# Mutations in a nanobody designed against Cas2

The target was the CRISPR-associated endoribonuclease Cas2 from Negativicutes.

Target sequence: MEFVAADERRYIVLVIYDIVDNKRRNRMVTCVERYGIRVQKSAFEAFLSKKKYERLVEETSRLIDLETDSLRIYLLADHTSVRSWGVGDRHIEDVIIF

Starting nanobody, numbered sequentially rather than by an antibody scheme: EVQLVESGGGVVQPGRSLRLSCAASGFTNDFGSMHWVRQAPGKGLEWIGNILLKHVKNYNPSLKSLVTISRDDSTNTLYLQMNSLRAEDTAIYYCARSDEIIVTRDVSYFEYWGKGTLVTVSS

Computed backbone of the complex, before any changes:
Amino acid sequence: MEFVAADERRYIVLVIYDIVDNKRRNRMVTCVERYGIRVQKSAFEAFLSKKKYERLVEETSRLIDLETDSLRIYLLADHTSVRSWGVGDRHIEDVIIF
Amino acid sequence: EVQLVESGGGVVQPGRSLRLSCAASGFTNDFGSMHWVRQAPGKGLEWIGNILLKHVKNYNPSLKSLVTISRDDSTNTLYLQMNSLRAEDTAIYYCARSDEIIVTRDVSYFEYWGKGTLVTVSS
Repeated sequence: MEFVAADERRYIVLVIYDIVDNKRRNRMVTCVERYGIRVQKSAFEAFLSKKKYERLVEETSRLIDLETDSLRIYLLADHTSVRSWGVGDRHIEDVIIF
Repeated sequence: EVQLVESGGGVVQPGRSLRLSCAASGFTNDFGSMHWVRQAPGKGLEWIGNILLKHVKNYNPSLKSLVTISRDDSTNTLYLQMNSLRAEDTAIYYCARSDEIIVTRDVSYFEYWGKGTLVTVSS
């Protein structure tokens, strides 16, 4: 019997997109903000279970137009450090980080 | 070590169907993306489509009605079903992988490639 609770494990997720259409981009933002926080205009971070990660991949991949857009989703290491500067830096303690 | 081995190529008559296979091994996780790409004689690489998380599929809009991508998780095999084949579908067909989720037509982002399998559509 497997005693490691893989479904309880959480993953640091980085979503990066390049979407040219304003309406399509807004739909992407609305989608990704259900899972975590937007850290740049086209970049989002989250801390997700495997099930939520898979749902995020399904939902975001369907929002892009392959003629003009692109999407990349990374799983980051559990102990990834984040530094930010400028507007984002003044709110770093308010950001939900693992 | 990541290994991708395509098979199922050969000579086929126009109008027929063909299914290609890609046997995949050596991955450290199941979270990446798998792609089919082809190269016709004298042409550049053309992205056909991908599969994410074993089931989420995206296709080149120009080929969407002609192809279907599927995966058998028990054998870790990726398939490309091609229908109503034409002479212009003659190409070397490659299986490719990225360890991250990538949805793009730009094949320069793909990290691992098979050696390809030749499909010739000829009377």

All structures and binding outcomes here were computed predictions, not laboratory measurements.

## Trial 1: Leu53Ile + Tyr109Ile

Relative to the starting nanobody, Leu53Ile + Tyr109Ile was predicted to bind worse. In CDR2, Ile53 kept leucine's contacts with target Glu54 and Val57 and added target Tyr53. In CDR3, Tyr109 had rested against target Arg72, which the smaller isoleucine hardly reached. That loss may have mattered, but the two effects could not be separated. The starting sequence remained the working design.

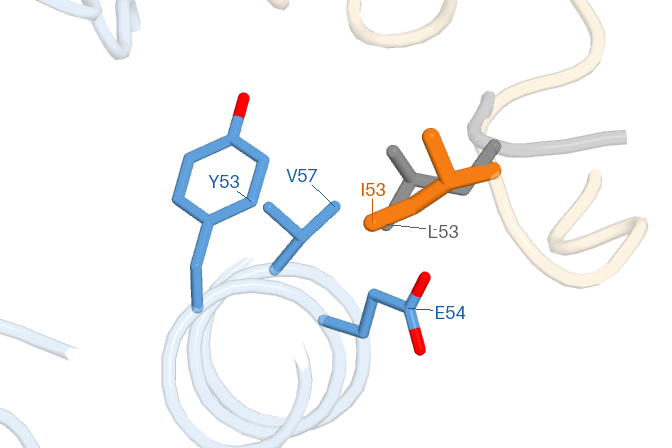
Leu53Ile, with the old side chain gray, the new one orange, and target Tyr53, Glu54 and Val57 blue. Only one of the repeated predictions is pictured each time, with dashes for its possible hydrogen bonds; the discussion ignores those that don't recur across predictions.

## Trial 2: Tyr109Phe

For predicted binding, Tyr109Phe was detrimental, and it was dropped. The ring still lay against target Arg72, and binder Thr104 gained a contact with target Ser70, so the contacts did not explain the decline. Phenylalanine lacks only tyrosine's hydroxyl, which suggested that a polar oxygen was useful near the arginine.

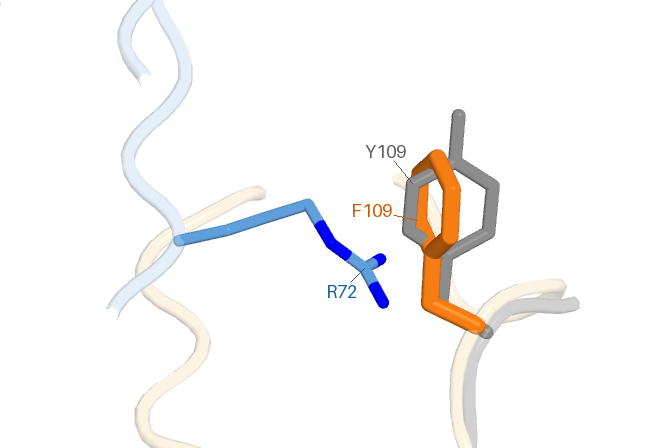
Tyr109Phe beside target Arg72.

## Trial 3: Arg105Gly

Modelled binding fell with Arg105Gly. This CDR3 arginine had touched target Leu66 and formed a salt bridge with target Glu67. Glycine made no lasting contact, although binder residues 102 to 104 picked up new ones. Removing the whole side chain probably cost packing and may have loosened the loop. Arg105 stayed.

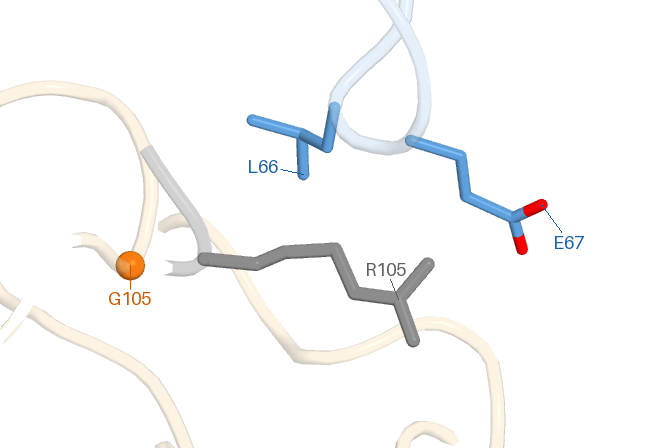
Arg105Gly near target Leu66 and Glu67.

## Trial 4: Ile101Thr + Arg105Met

After Ile101Thr + Arg105Met, computed binding was reduced, and the pair was set aside. In CDR3, Thr101 preserved the contacts with target Val57 and Ile73, including the backbone hydrogen bond to Ile73, and added a hydrogen bond to target Tyr53. Met105 still met target Leu66 but gave up the salt bridge. A polar threonine may have suited its hydrophobic neighbors poorly, though neither mutation was tested alone.

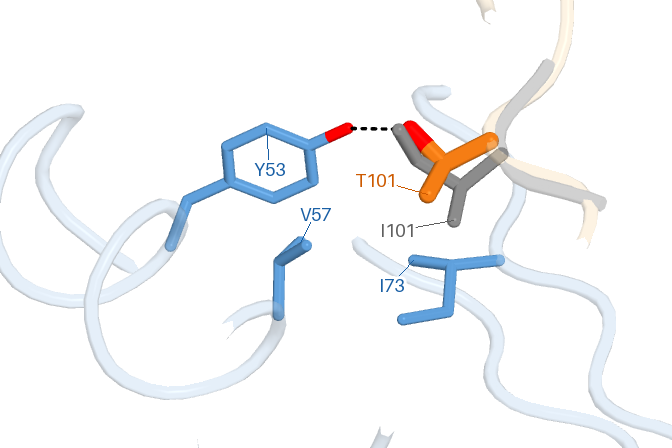
Ile101Thr among target Tyr53, Val57 and Ile73.

## Trial 5: Asn58His

Asn58His was beneficial for predicted binding. The CDR2 asparagine had only grazed target Ser61 and Leu66. Histidine settled against Ser61, on the target's helix, and hydrogen-bonded to its backbone. The larger polar ring apparently bridged a gap that asparagine left open. His58 entered the working design.

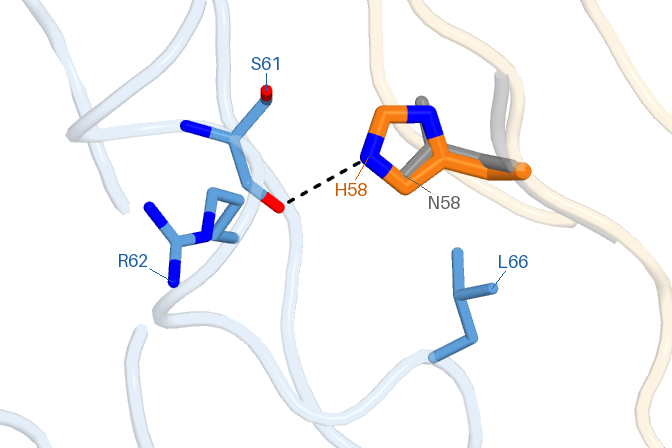
Asn58His with target Ser61, Arg62 and Leu66.

## Trial 6: Leu53Val + His58Asn

Built from the working design, the Leu53Val + His58Asn variant was the weaker binder in prediction. Val53 retained the contacts with target Glu54 and Val57, and binder Lys54 gained one with target Glu54. Returning to Asn58, however, surrendered the hydrogen bond and close fit to target Ser61. That reversal was a plausible cause, leaving valine's own effect unknown. Neither mutation was kept.

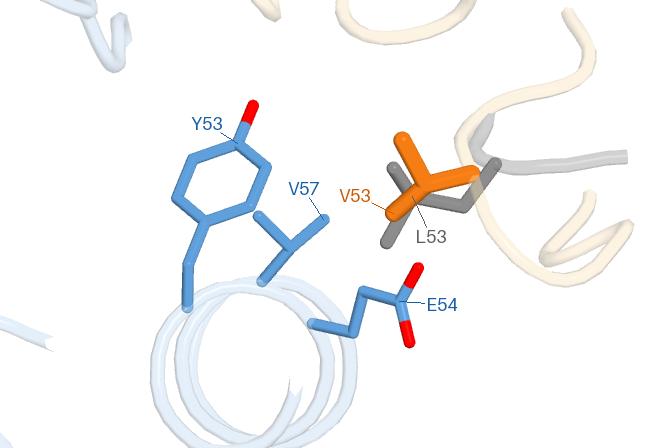
Leu53Val beside target Tyr53, Glu54 and Val57.

## Trial 7: His58Asn + Tyr109Glu

Compared with the working design, His58Asn + Tyr109Glu was expected to bind worse and was discarded. Glu109 replaced ring packing against target Arg72 with a salt bridge, while Asn58 again lost the hydrogen bond to target Ser61. Whatever the new charge pair offered, it apparently did not make up for losing both rings.

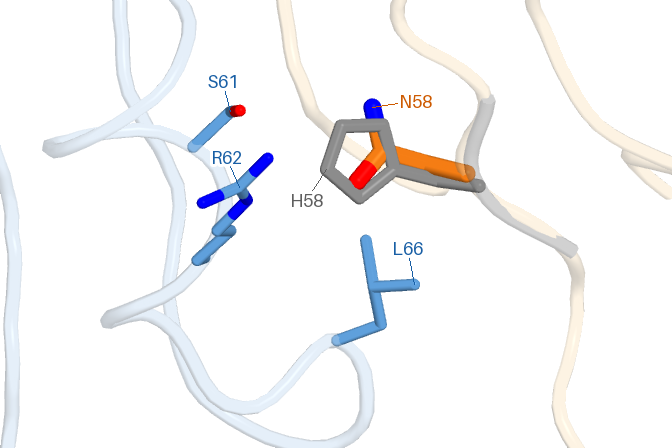
His58Asn with target Ser61, Arg62 and Leu66.

## Trial 8: Tyr109Asp

For modelled binding, Tyr109Asp was roughly neutral. Aspartate stayed against target Arg72 and added a salt bridge to it. Charge attraction seemed able to stand in for tyrosine's broad, hydroxyl-bearing ring without surpassing it. The working design kept Tyr109.

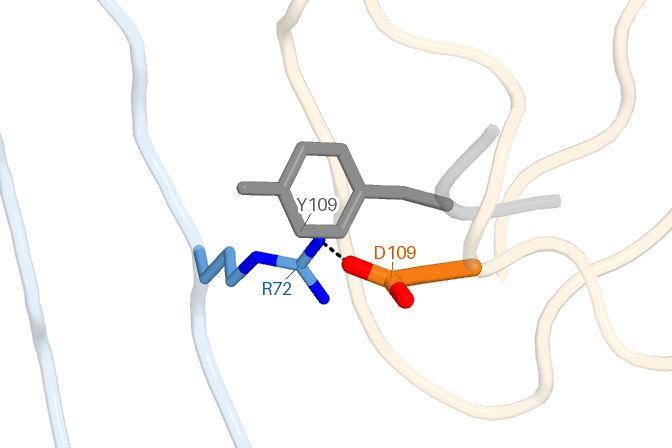
Tyr109Asp beside target Arg72.

## Trial 9: Glu100Asp + Ile101Val

Predicted binding dropped with Glu100Asp + Ile101Val, so the pair was rejected. Each CDR3 side chain lost one carbon. Asp100 still formed a salt bridge with target Arg72 and touched target Tyr74, while Val101 retained the contacts with target Val57 and Ile73, backbone hydrogen bond included. These unchanged contacts left the result unexplained.

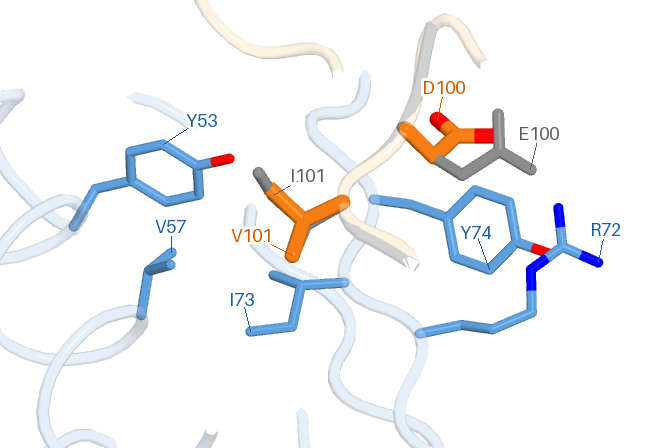
Glu100Asp + Ile101Val with target Tyr53, Val57, Arg72, Ile73 and Tyr74.

## Trial 10: Ile102Thr

After Ile102Thr, computed binding was essentially unchanged. The CDR3 isoleucine had leaned on target Arg72, whereas threonine only brushed it and target Leu71. Binder Glu100 gained packing against that arginine, perhaps compensating. Ile102 was retained, although its bulk appeared dispensable.

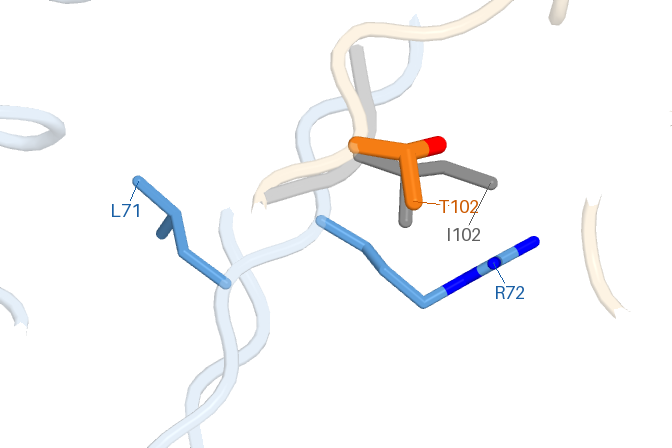
Ile102Thr near target Leu71 and Arg72.

## Trial 11: Thr104Ser

Thr104Ser benefited predicted binding and joined the working design. Both side chains made only glancing contact with target Leu66 and Ser70, so no new interaction accounted for the gain. Removing threonine's branching methyl group may have let CDR3 adopt its bound shape more easily.

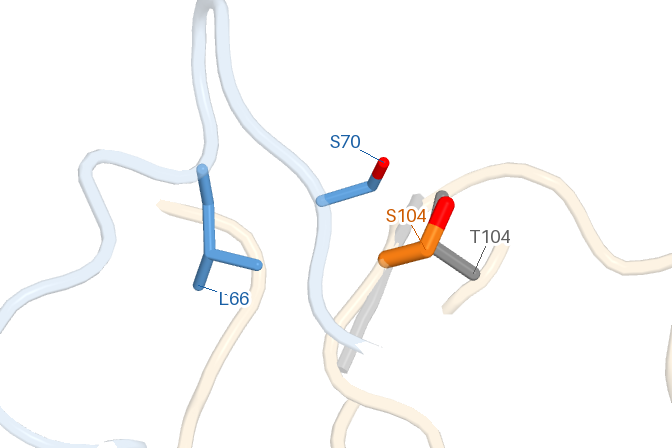
Thr104Ser near target Leu66 and Ser70.

## Trial 12: Val103Ile

The Val103Ile variant was modelled as a weaker binder than the working design. In CDR3, Val103 had nestled against target Ile64 and Leu71 and shared a backbone hydrogen bond with Leu71. Isoleucine kept all this and also reached target Ser61 and Leu66, but binder Arg105 lost a hydrogen bond to the Leu66 backbone. The extra carbon may have crowded the site and shifted the loop. Val103 stayed.

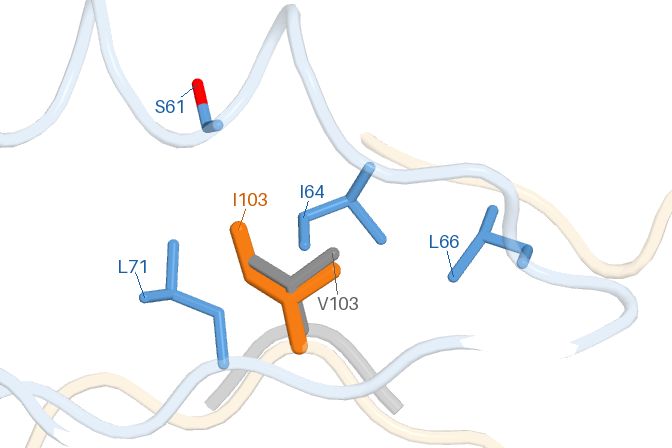
Val103Ile among target Ser61, Ile64, Leu66 and Leu71.

## Trial 13: Ile101Val

Relative to the working design, Ile101Val was predicted to bind about the same and was not adopted. Valine preserved the hydrophobic contacts with target Val57 and Ile73 and the backbone bond to Ile73. This pointed to Glu100Asp, or the combined shortening, as the problem in trial 9, although the working design had since acquired Ser104.

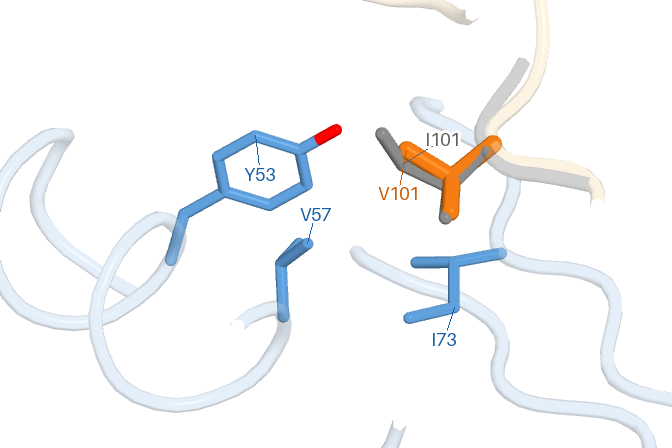
Ile101Val among target Tyr53, Val57 and Ile73.

## Trial 14: Ile102Met

For computed binding, Ile102Met was detrimental. In the current model, Ile102 only skimmed target Leu71, whereas methionine lay against target Arg72. The added contact did not explain the decline; ordering a long, flexible side chain may have cost more than it returned. Ile102 remained.

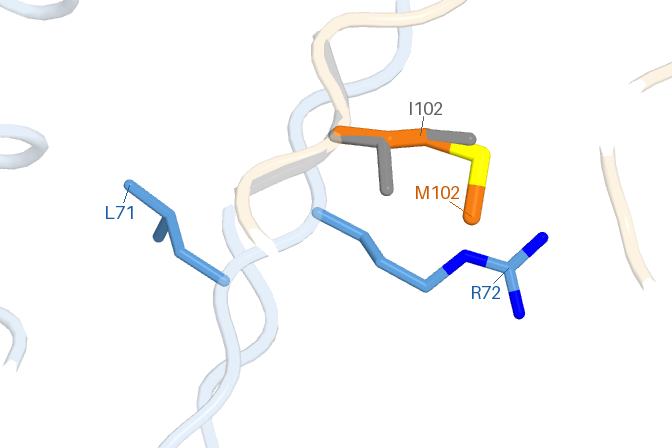
Ile102Met near target Leu71 and Arg72.

## Trial 15: Val56Thr + Ile101Trp

Predicted binding fell sharply with Val56Thr + Ile101Trp, and both were discarded. Previously, Val56 in CDR2 had touched target Glu58, and Ile101 had fitted against target Val57 and Ile73. The variant could not be placed reliably on the target, so its contacts were unknown. Tryptophan was plausibly too large to allow backbone pairing with Ile73, but Thr56 could also have contributed.

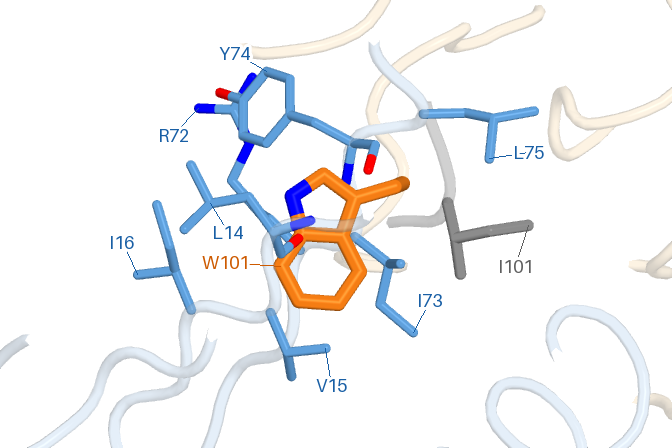
Ile101Trp, with the variant laid onto the earlier design's pose, beside target Leu14, Val15, Ile16, Arg72, Ile73, Tyr74 and Leu75.

## Trial 16: Val56Ile + Arg105Met

After Val56Ile + Arg105Met, modelled binding improved, and both were carried forward. Ile56 kept the contact with target Glu58 and extended to target Val57. Met105 exchanged arginine's salt bridge to target Glu67 and hydrogen bond to the target Leu66 backbone for packing against Leu66. Binder Ser104 also closed in on target Ser70.

Better hydrophobic contact was a reasonable explanation, although neither mutation could be credited alone. The Glu67 salt bridge was dispensable in this setting, which made Thr101 the likelier liability in trial 4.

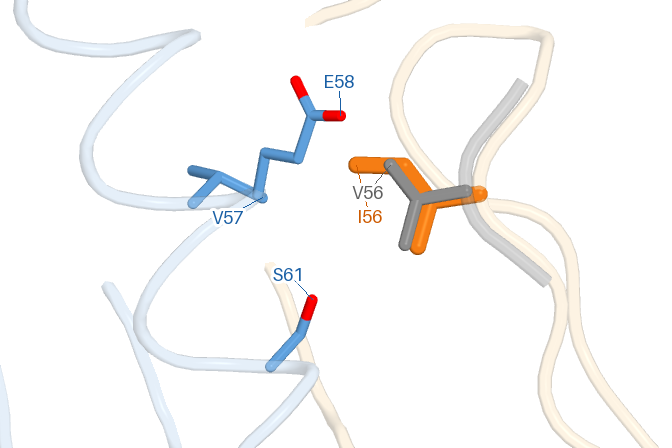
Val56Ile beside target Val57, Glu58 and Ser61.

## The final design: Val56Ile + Asn58His + Thr104Ser + Arg105Met

The best design came from trial 16. It was predicted to bind far better than the starting nanobody, with a confidently modelled interface.

Final sequence: EVQLVESGGGVVQPGRSLRLSCAASGFTNDFGSMHWVRQAPGKGLEWIGNILLKHIKHYNPSLKSLVTISRDDSTNTLYLQMNSLRAEDTAIYYCARSDEIIVSMDVSYFEYWGKGTLVTVSS

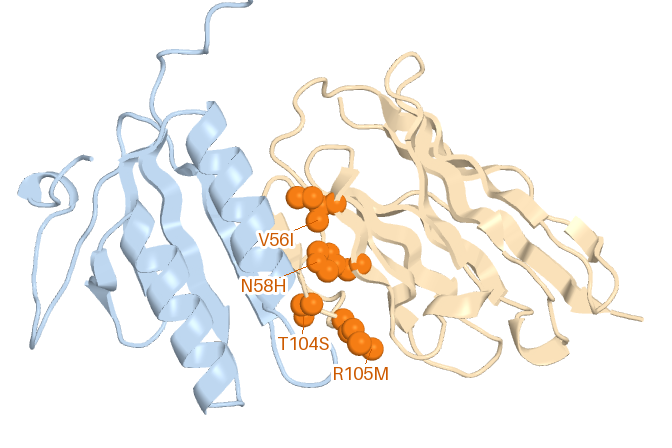
The whole final complex, with the target pale blue, the binder pale orange, and side chains that differ from the start as orange spheres.

## What this target wanted from a binder

The predictions favored a CDR3 that paired its backbone with a target strand, joining binder positions 101 and 103 to target Ile73 and Leu71. Compact hydrophobic side chains suited these positions: isoleucine or valine at 101, and valine at 103. Nearby, the models favored serine at 104 and tyrosine or aspartate at 109, facing target Arg72. Glutamate, lying against target Tyr74, seemed the safer choice at 100.

Along the target helix, the predictions favored binder His58 for its apparent reach to the Ser61 backbone. They also favored the hydrophobic pair of binder Ile56 and Met105, against target Val57 and Leu66 respectively. Binder Leu53 covered target Glu54 and Val57, binder Trp47 met target Leu66, and binder Phe31 lay among target Tyr11, Lys50, Tyr53 and Leu75, though no trial isolated their contributions.

The models disfavored isoleucine at 103, methionine at 102, glycine at 105 and phenylalanine at 109. Paired mutations also cautioned, less directly, against a polar or very bulky residue at 101. Additional contacts did not reliably raise predicted affinity, and a side chain's fit to its site appeared to matter more.